The target is the RNA polymerase sigma factor 70 region 4 type 2 domain-containing protein from Mycobacteriaceae.

Target sequence: MRSNKVVDVLTGLESINKDIAGLRLDGLSRTELYALIEHLDRVQNQLAALDQRLFGRLLSDPGSSPQQVARRLRISPGEAQRRLGRAAS

Starting minibinder: EEEEEARLPELSEEVKRLIVEAAEYAAGDDPTLVRLVRRAMRGGTRRLKPLVKIVVMLSLAVALLIAAEEGDEESFERSLRYLKALMNN

Predicted complex (target, then binder):
Amino acid sequence: MRSNKVVDVLTGLESINKDIAGLRLDGLSRTELYALIEHLDRVQNQLAALDQRLFGRLLSDPGSSPQQVARRLRISPGEAQRRLGRAAS
Amino acid sequence: EEEEEARLPELSEEVKRLIVEAAEYAAGDDPTLVRLVRRAMRGGTRRLKPLVKIVVMLSLAVALLIAAEEGDEESFERSLRYLKALMNN
Repeated sequence: MRSNKVVDVLTGLESINKDIAGLRLDGLSRTELYALIEHLDRVQNQLAALDQRLFGRLLSDPGSSPQQVARRLRISPGEAQRRLGRAAS
Repeated sequence: EEEEEARLPELSEEVKRLIVEAAEYAAGDDPTLVRLVRRAMRGGTRRLKPLVKIVVMLSLAVALLIAAEEGDEESFERSLRYLKALMNN
């Protein structure tokens, strides 16, 4: 049940990533571009907030450290610390 | 470009309503995305449909993650149903 939910989410994200790679932005008005960018910023902020909550859960585990998480996720330790600092603020 | 238009799925009224509903859910209080989605569904700019669809799918993926974290099974299944419909269309 919980494994199915994670798989469904990951499948959806992979489909989205494929569609993004094929995007064409020509023919959109400046107004349309601003509206899409503003909504995408909202989505990114929601993802960042969720990511911070997930990071917090990982770091509450006594066996986890920011450096282990950074290596597992293939991000720099500085990026991991930046995300942790953002979660604390 | 012509091939992308020919490959775009035919959207039933049911799917169009679903996309608009998903956009309203995903956009929160940003009415501009909803207006863009409705314009695209009425036969607007041919490139707008895949872009708007992707943005709505991203927002649905965020909703899925939030529902999973909160244990909200009903919201998870609702968001997933919207996302799967868009992946298939």

All structures and binding outcomes here come from computation, not measurement.

Candidate 1 puts histidine in place of the binder's Ser59, in helix 4. Its predicted hold is neither tighter nor looser than the starting design's, so the start remains the reference. Serine hydrogen-bonds to target His39, whereas histidine rests against target Val43, apparently an even trade.

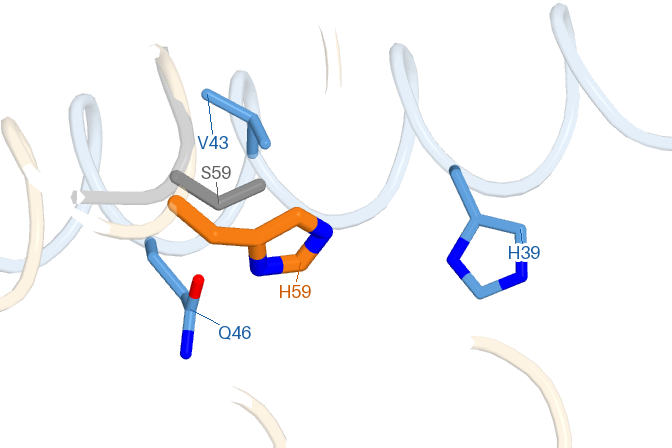
Histidine (orange) in place of Ser59 (gray), with target His39, Val43 and Gln46 (blue). Each close-up shows one of several predicted models, with close polar atoms joined by dashes; only those that persist from model to model count as bonds in the text.

Candidate 2, aspartate in place of Arg47 in helix 4, is dropped: it is predicted to bind worse. Arginine forms a salt bridge with target Asp26, while lying near the like-charged target Arg24. Aspartate may repel Asp26, but this complex cannot be modelled reliably, so its contacts are unknown.

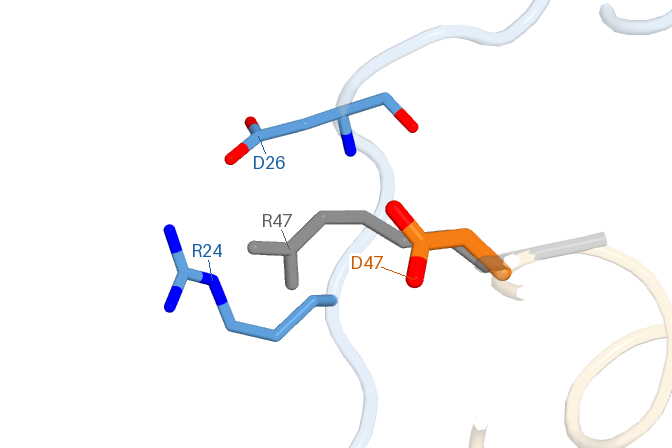
Aspartate in place of Arg47, with target Arg24 and Asp26.

In candidate 3, glutamate in place of the loop residue Asp29 is predicted to leave binding unchanged. Aspartate only grazes target Arg42, and the longer acid finds no lasting partner.

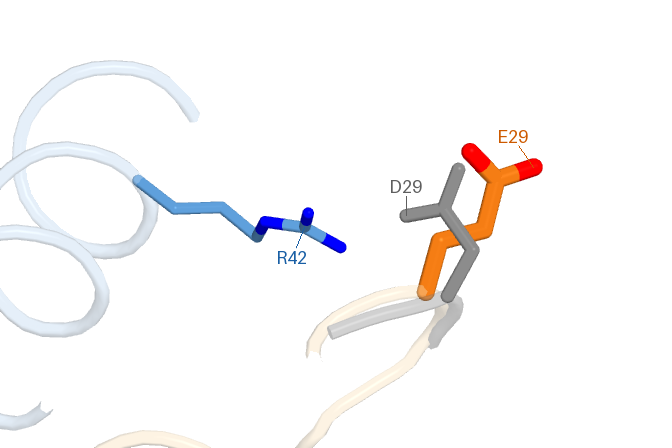
Glutamate in place of Asp29, with target Arg42.

Candidate 4 has tryptophan in place of Phe76, in helix 5, and the computed effect against the reference is neutral. Both rings lie against target Lys5 and Val9, so the extra bulk reaches nothing new.

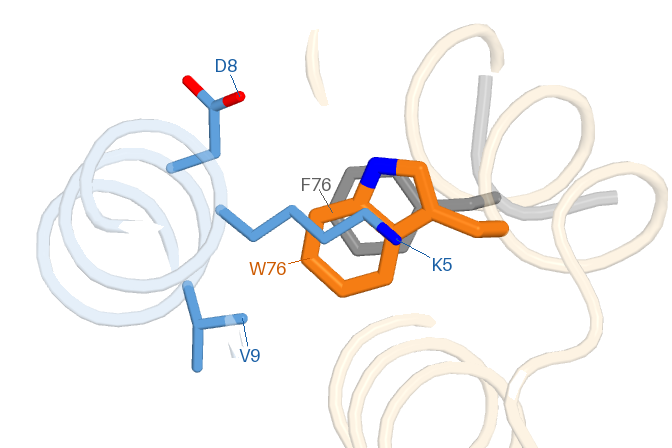
Tryptophan in place of Phe76, with target Lys5, Asp8 and Val9.

For candidate 5, modelling suggests that asparagine in place of Arg47 does not affect recognition of the target. The salt bridge goes, as does the like charge beside target Arg24, and asparagine hydrogen-bonds to the side chain and backbone of target Asp26. A positive charge thus seems dispensable, and aspartate's loss more likely comes from its negative charge.

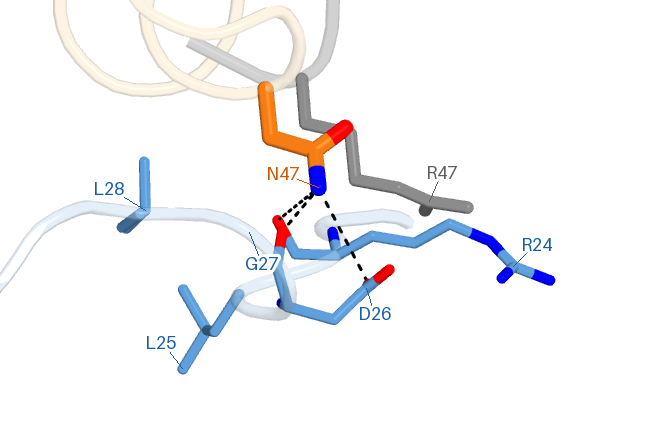
Asparagine in place of Arg47, with the target stretch from Arg24 to Leu28.

Candidate 6 puts threonine in place of Ile54, in helix 4. The predicted hold is about the same. Threonine, also branched near the backbone, keeps isoleucine's contacts with target Asp19, Ile20 and Leu23. The reference is still the starting design.

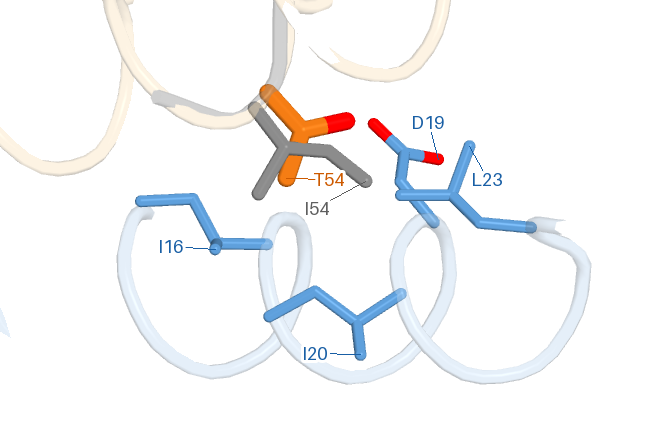
Threonine in place of Ile54, with target Ile16, Asp19, Ile20 and Leu23.

Candidate 7, tyrosine in place of Leu80 in helix 5, is predicted to bind better and becomes the reference. Leucine simply leans on target Asp8. Tyrosine hydrogen-bonds to it and also covers target Lys5 and Val9, so a ring with a polar tip appears to suit this partly charged, partly greasy patch. Nearby, binder Phe76 gains target Arg2 and Val6, while target Val9 gains binder Leu83 and loses binder Leu65.

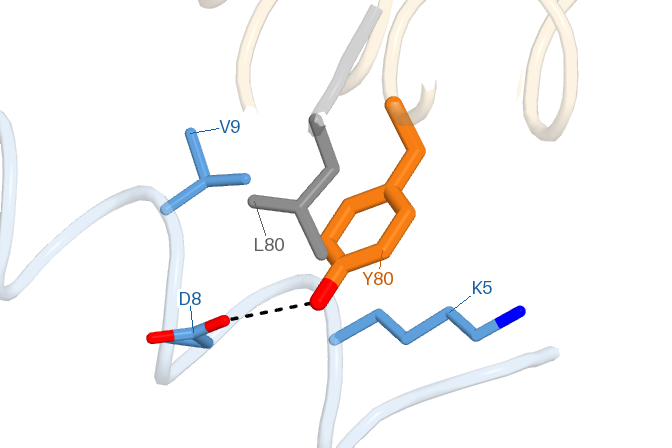
Tyrosine in place of Leu80, with target Lys5, Asp8 and Val9.

In candidate 8, leucine in place of Val62, in helix 4, is predicted to leave binding unchanged. Valine touches target Leu47, and leucine extends to target Val43 and Gln46 as well. Binder Ile66 loses target Leu50, however, which may offset the wider reach.

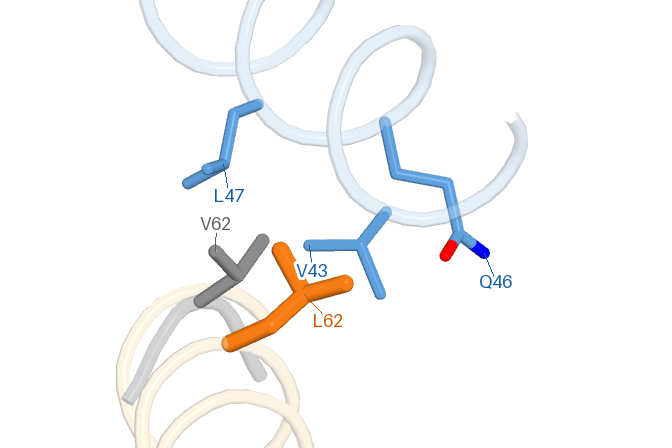
Leucine in place of Val62, with target Val43, Gln46 and Leu47.

Candidate 9 has phenylalanine in place of Leu33, in helix 3. The computed effect is an improvement, and the mutation joins Tyr80 in the reference. Both side chains meet target His39, but a flat ring may fit the histidine better. The gain could also come from elsewhere in the binder: Asp29 now forms a salt bridge with target Arg42, Asp30 hydrogen-bonds to target His39, and Val55 touches target Leu40.

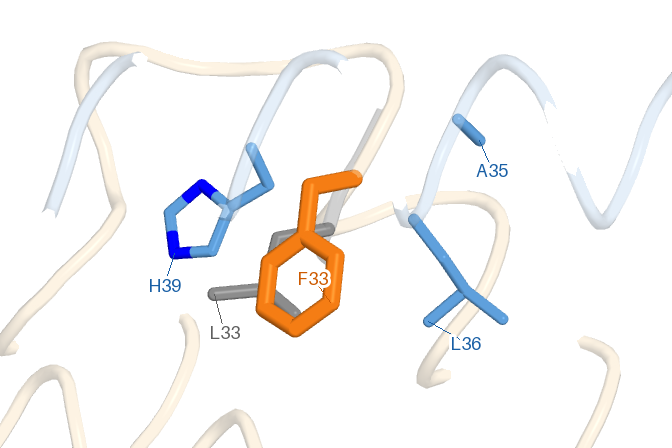
Phenylalanine in place of Leu33, with target Ala35, Leu36 and His39.

For candidate 10, modelling suggests that histidine in place of Ile54 makes no real difference to recognition. Histidine keeps target Ile16, Asp19 and Ile20, and trades contact with target Leu23 for a hydrogen bond to Asp19. As with threonine, the position seems to accept polarity without rewarding it.

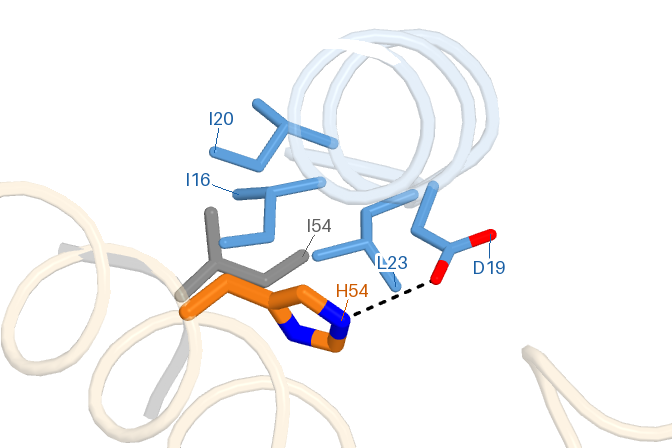
Histidine in place of Ile54, with target Ile16, Asp19, Ile20 and Leu23.

Candidate 11 puts alanine in place of Leu64, in helix 4. The predicted hold is tighter, and this is the new reference. Alanine still touches target Val9, as leucine does. Along the helix, binder Leu51 gains target Leu28, and binder Leu58 and Val62 gain target Val43, though Val62 loses target Gln46. The smaller side chain may let the helix settle more snugly.

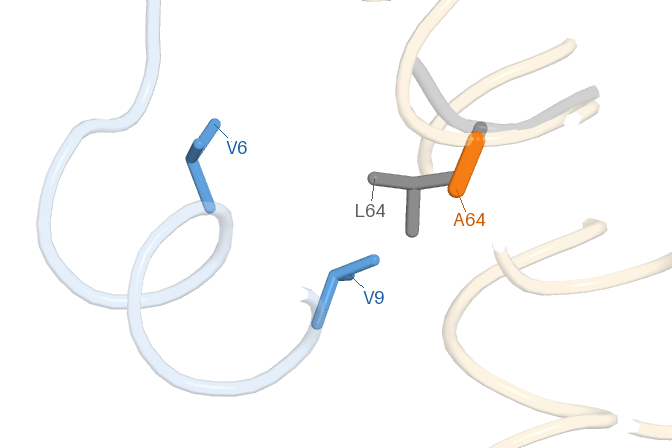
Alanine in place of Leu64, with target Val6 and Val9.

Candidate 12, lysine in place of Ala63 in helix 4, brings no predicted gain or loss. Although next to position 64, neither residue stays in contact with the target.

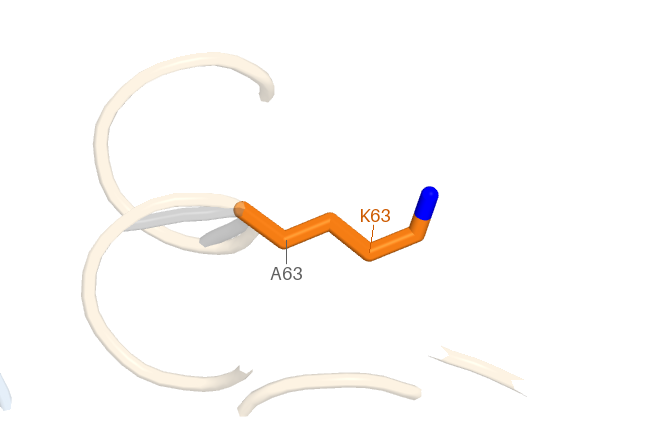
Lysine in place of Ala63, with no target residue near enough to draw.

In candidate 13, asparagine in place of Glu1, in the binder's N-terminal loop, is predicted to leave binding unchanged. Neither engages the target consistently. A salt bridge appears between binder Glu4 and target Arg24, without evident benefit.

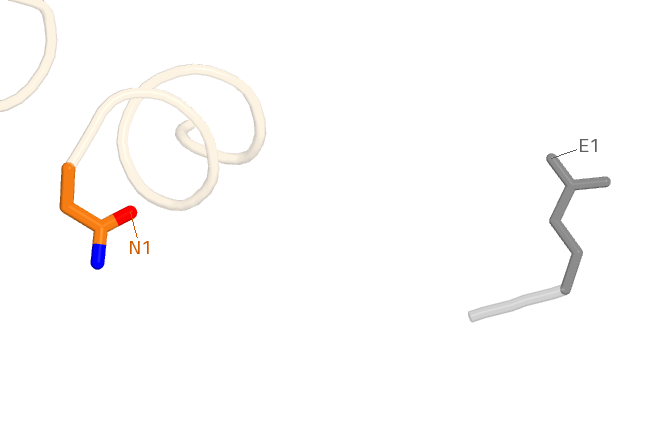
Asparagine in place of Glu1, with the old binder overlaid on the new pose and no target residue in range.

Candidate 14 has asparagine in place of the loop residue Asp30, and the computed effect is neutral. The amide keeps the hydrogen bond to target His39 and still touches target Arg42, but cannot form the salt bridge to it. Binder Arg47 also loses its bridge to target Asp26, while binder Lys84 gains contact with target Asp8. Neither bridge appears essential.

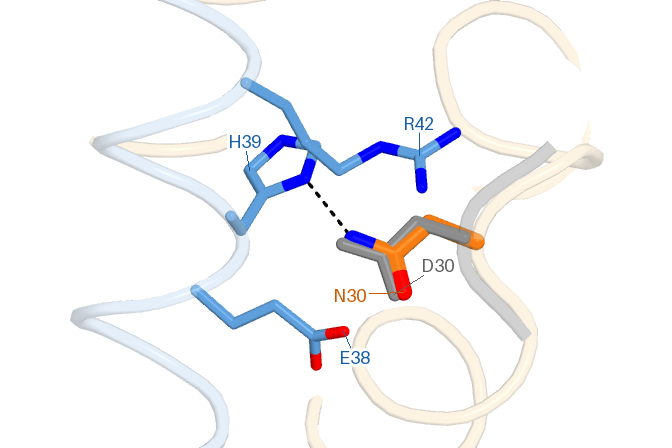
Asparagine in place of Asp30, with target Glu38, His39 and Arg42.

For candidate 15, modelling suggests that aspartate in place of Ser59 does not affect recognition. Aspartate preserves the hydrogen bond to target His39 and also presses against that residue. Contacts lost elsewhere, with target Ala35 and Val43, may cancel any benefit. Candidate 11 remains the reference.

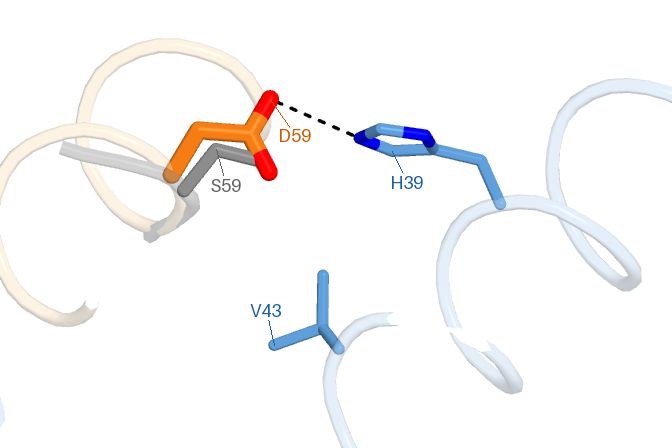
Aspartate in place of Ser59, with target His39 and Val43.

Candidate 16, lysine in place of Leu58 in helix 4, is a keeper, predicted to bind better. Leucine contacts target Ile16 and Val43. Lysine retains both, adds target Leu13 and Ile20, and hydrogen-bonds to target Asn17. Its long hydrocarbon stem probably serves as a hydrophobic surface while carrying the amine to a polar partner. Elsewhere, binder Glu69 gains target Leu54, while binder Thr32, Leu51 and Ile66 give up some contact.

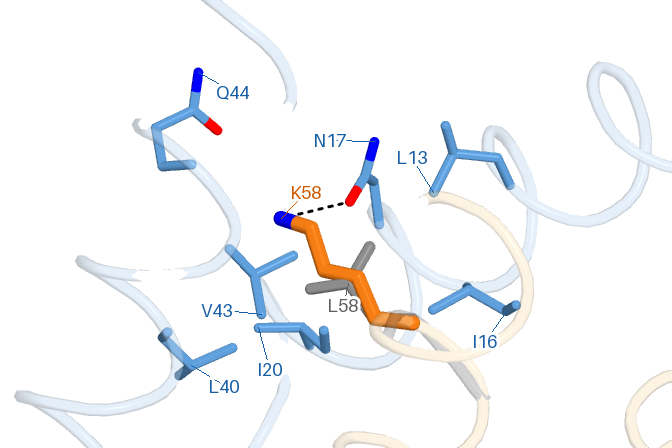
Lysine in place of Leu58, with target residues including Leu13, Ile16, Asn17, Ile20 and Val43.

The best design overall is candidate 16, which carries Phe33, Lys58, Ala64 and Tyr80. It is predicted to bind far better than the start, and its interface is modelled with confidence.

Final sequence: EEEEEARLPELSEEVKRLIVEAAEYAAGDDPTFVRLVRRAMRGGTRRLKPLVKIVVMKSLAVAALIAAEEGDEESFERSYRYLKALMNN

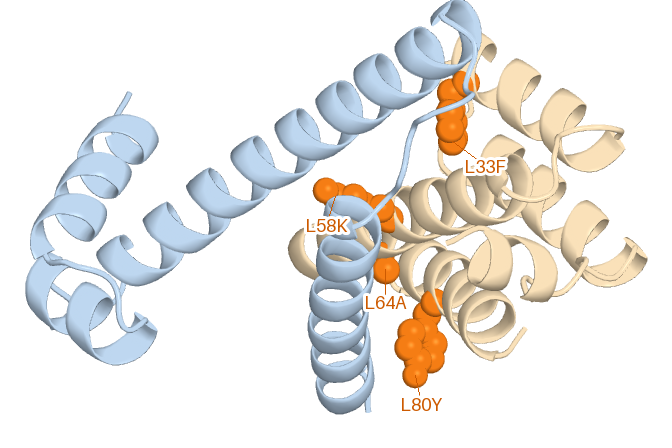
The final complex, with the target pale blue, the binder pale orange and the mutated side chains as orange spheres.

The predictions favor a binder that lays a largely hydrophobic helix along this target. Binder Leu48 and Leu51 meet the target loop around Leu28, while binder Ile54, Val55, Met57, Ala61, Val62 and Leu65 cover nonpolar residues on the target's helices. Side chains that combine a nonpolar body with a hydrogen-bonding tip are favored at binder position 58, with lysine reaching target Asn17, and at 80, with tyrosine reaching target Asp8. Position 33 does better with an aromatic ring against target His39, and 64 with a small side chain against target Val9.

Around this core, the favored design has hydrogen-bonding residues at binder positions 30 and 59 for target His39, an aromatic ring at 76 over target Lys5 and Val9, and glutamate at 69 for target Arg53 and Arg57. Position 47, facing target Asp26, accepts arginine or asparagine, but aspartate is best avoided there. The predictions offer no reward for extra bulk at 62 or 76, added polarity at 54, or the mutations tried away from the interface at 1 and 63.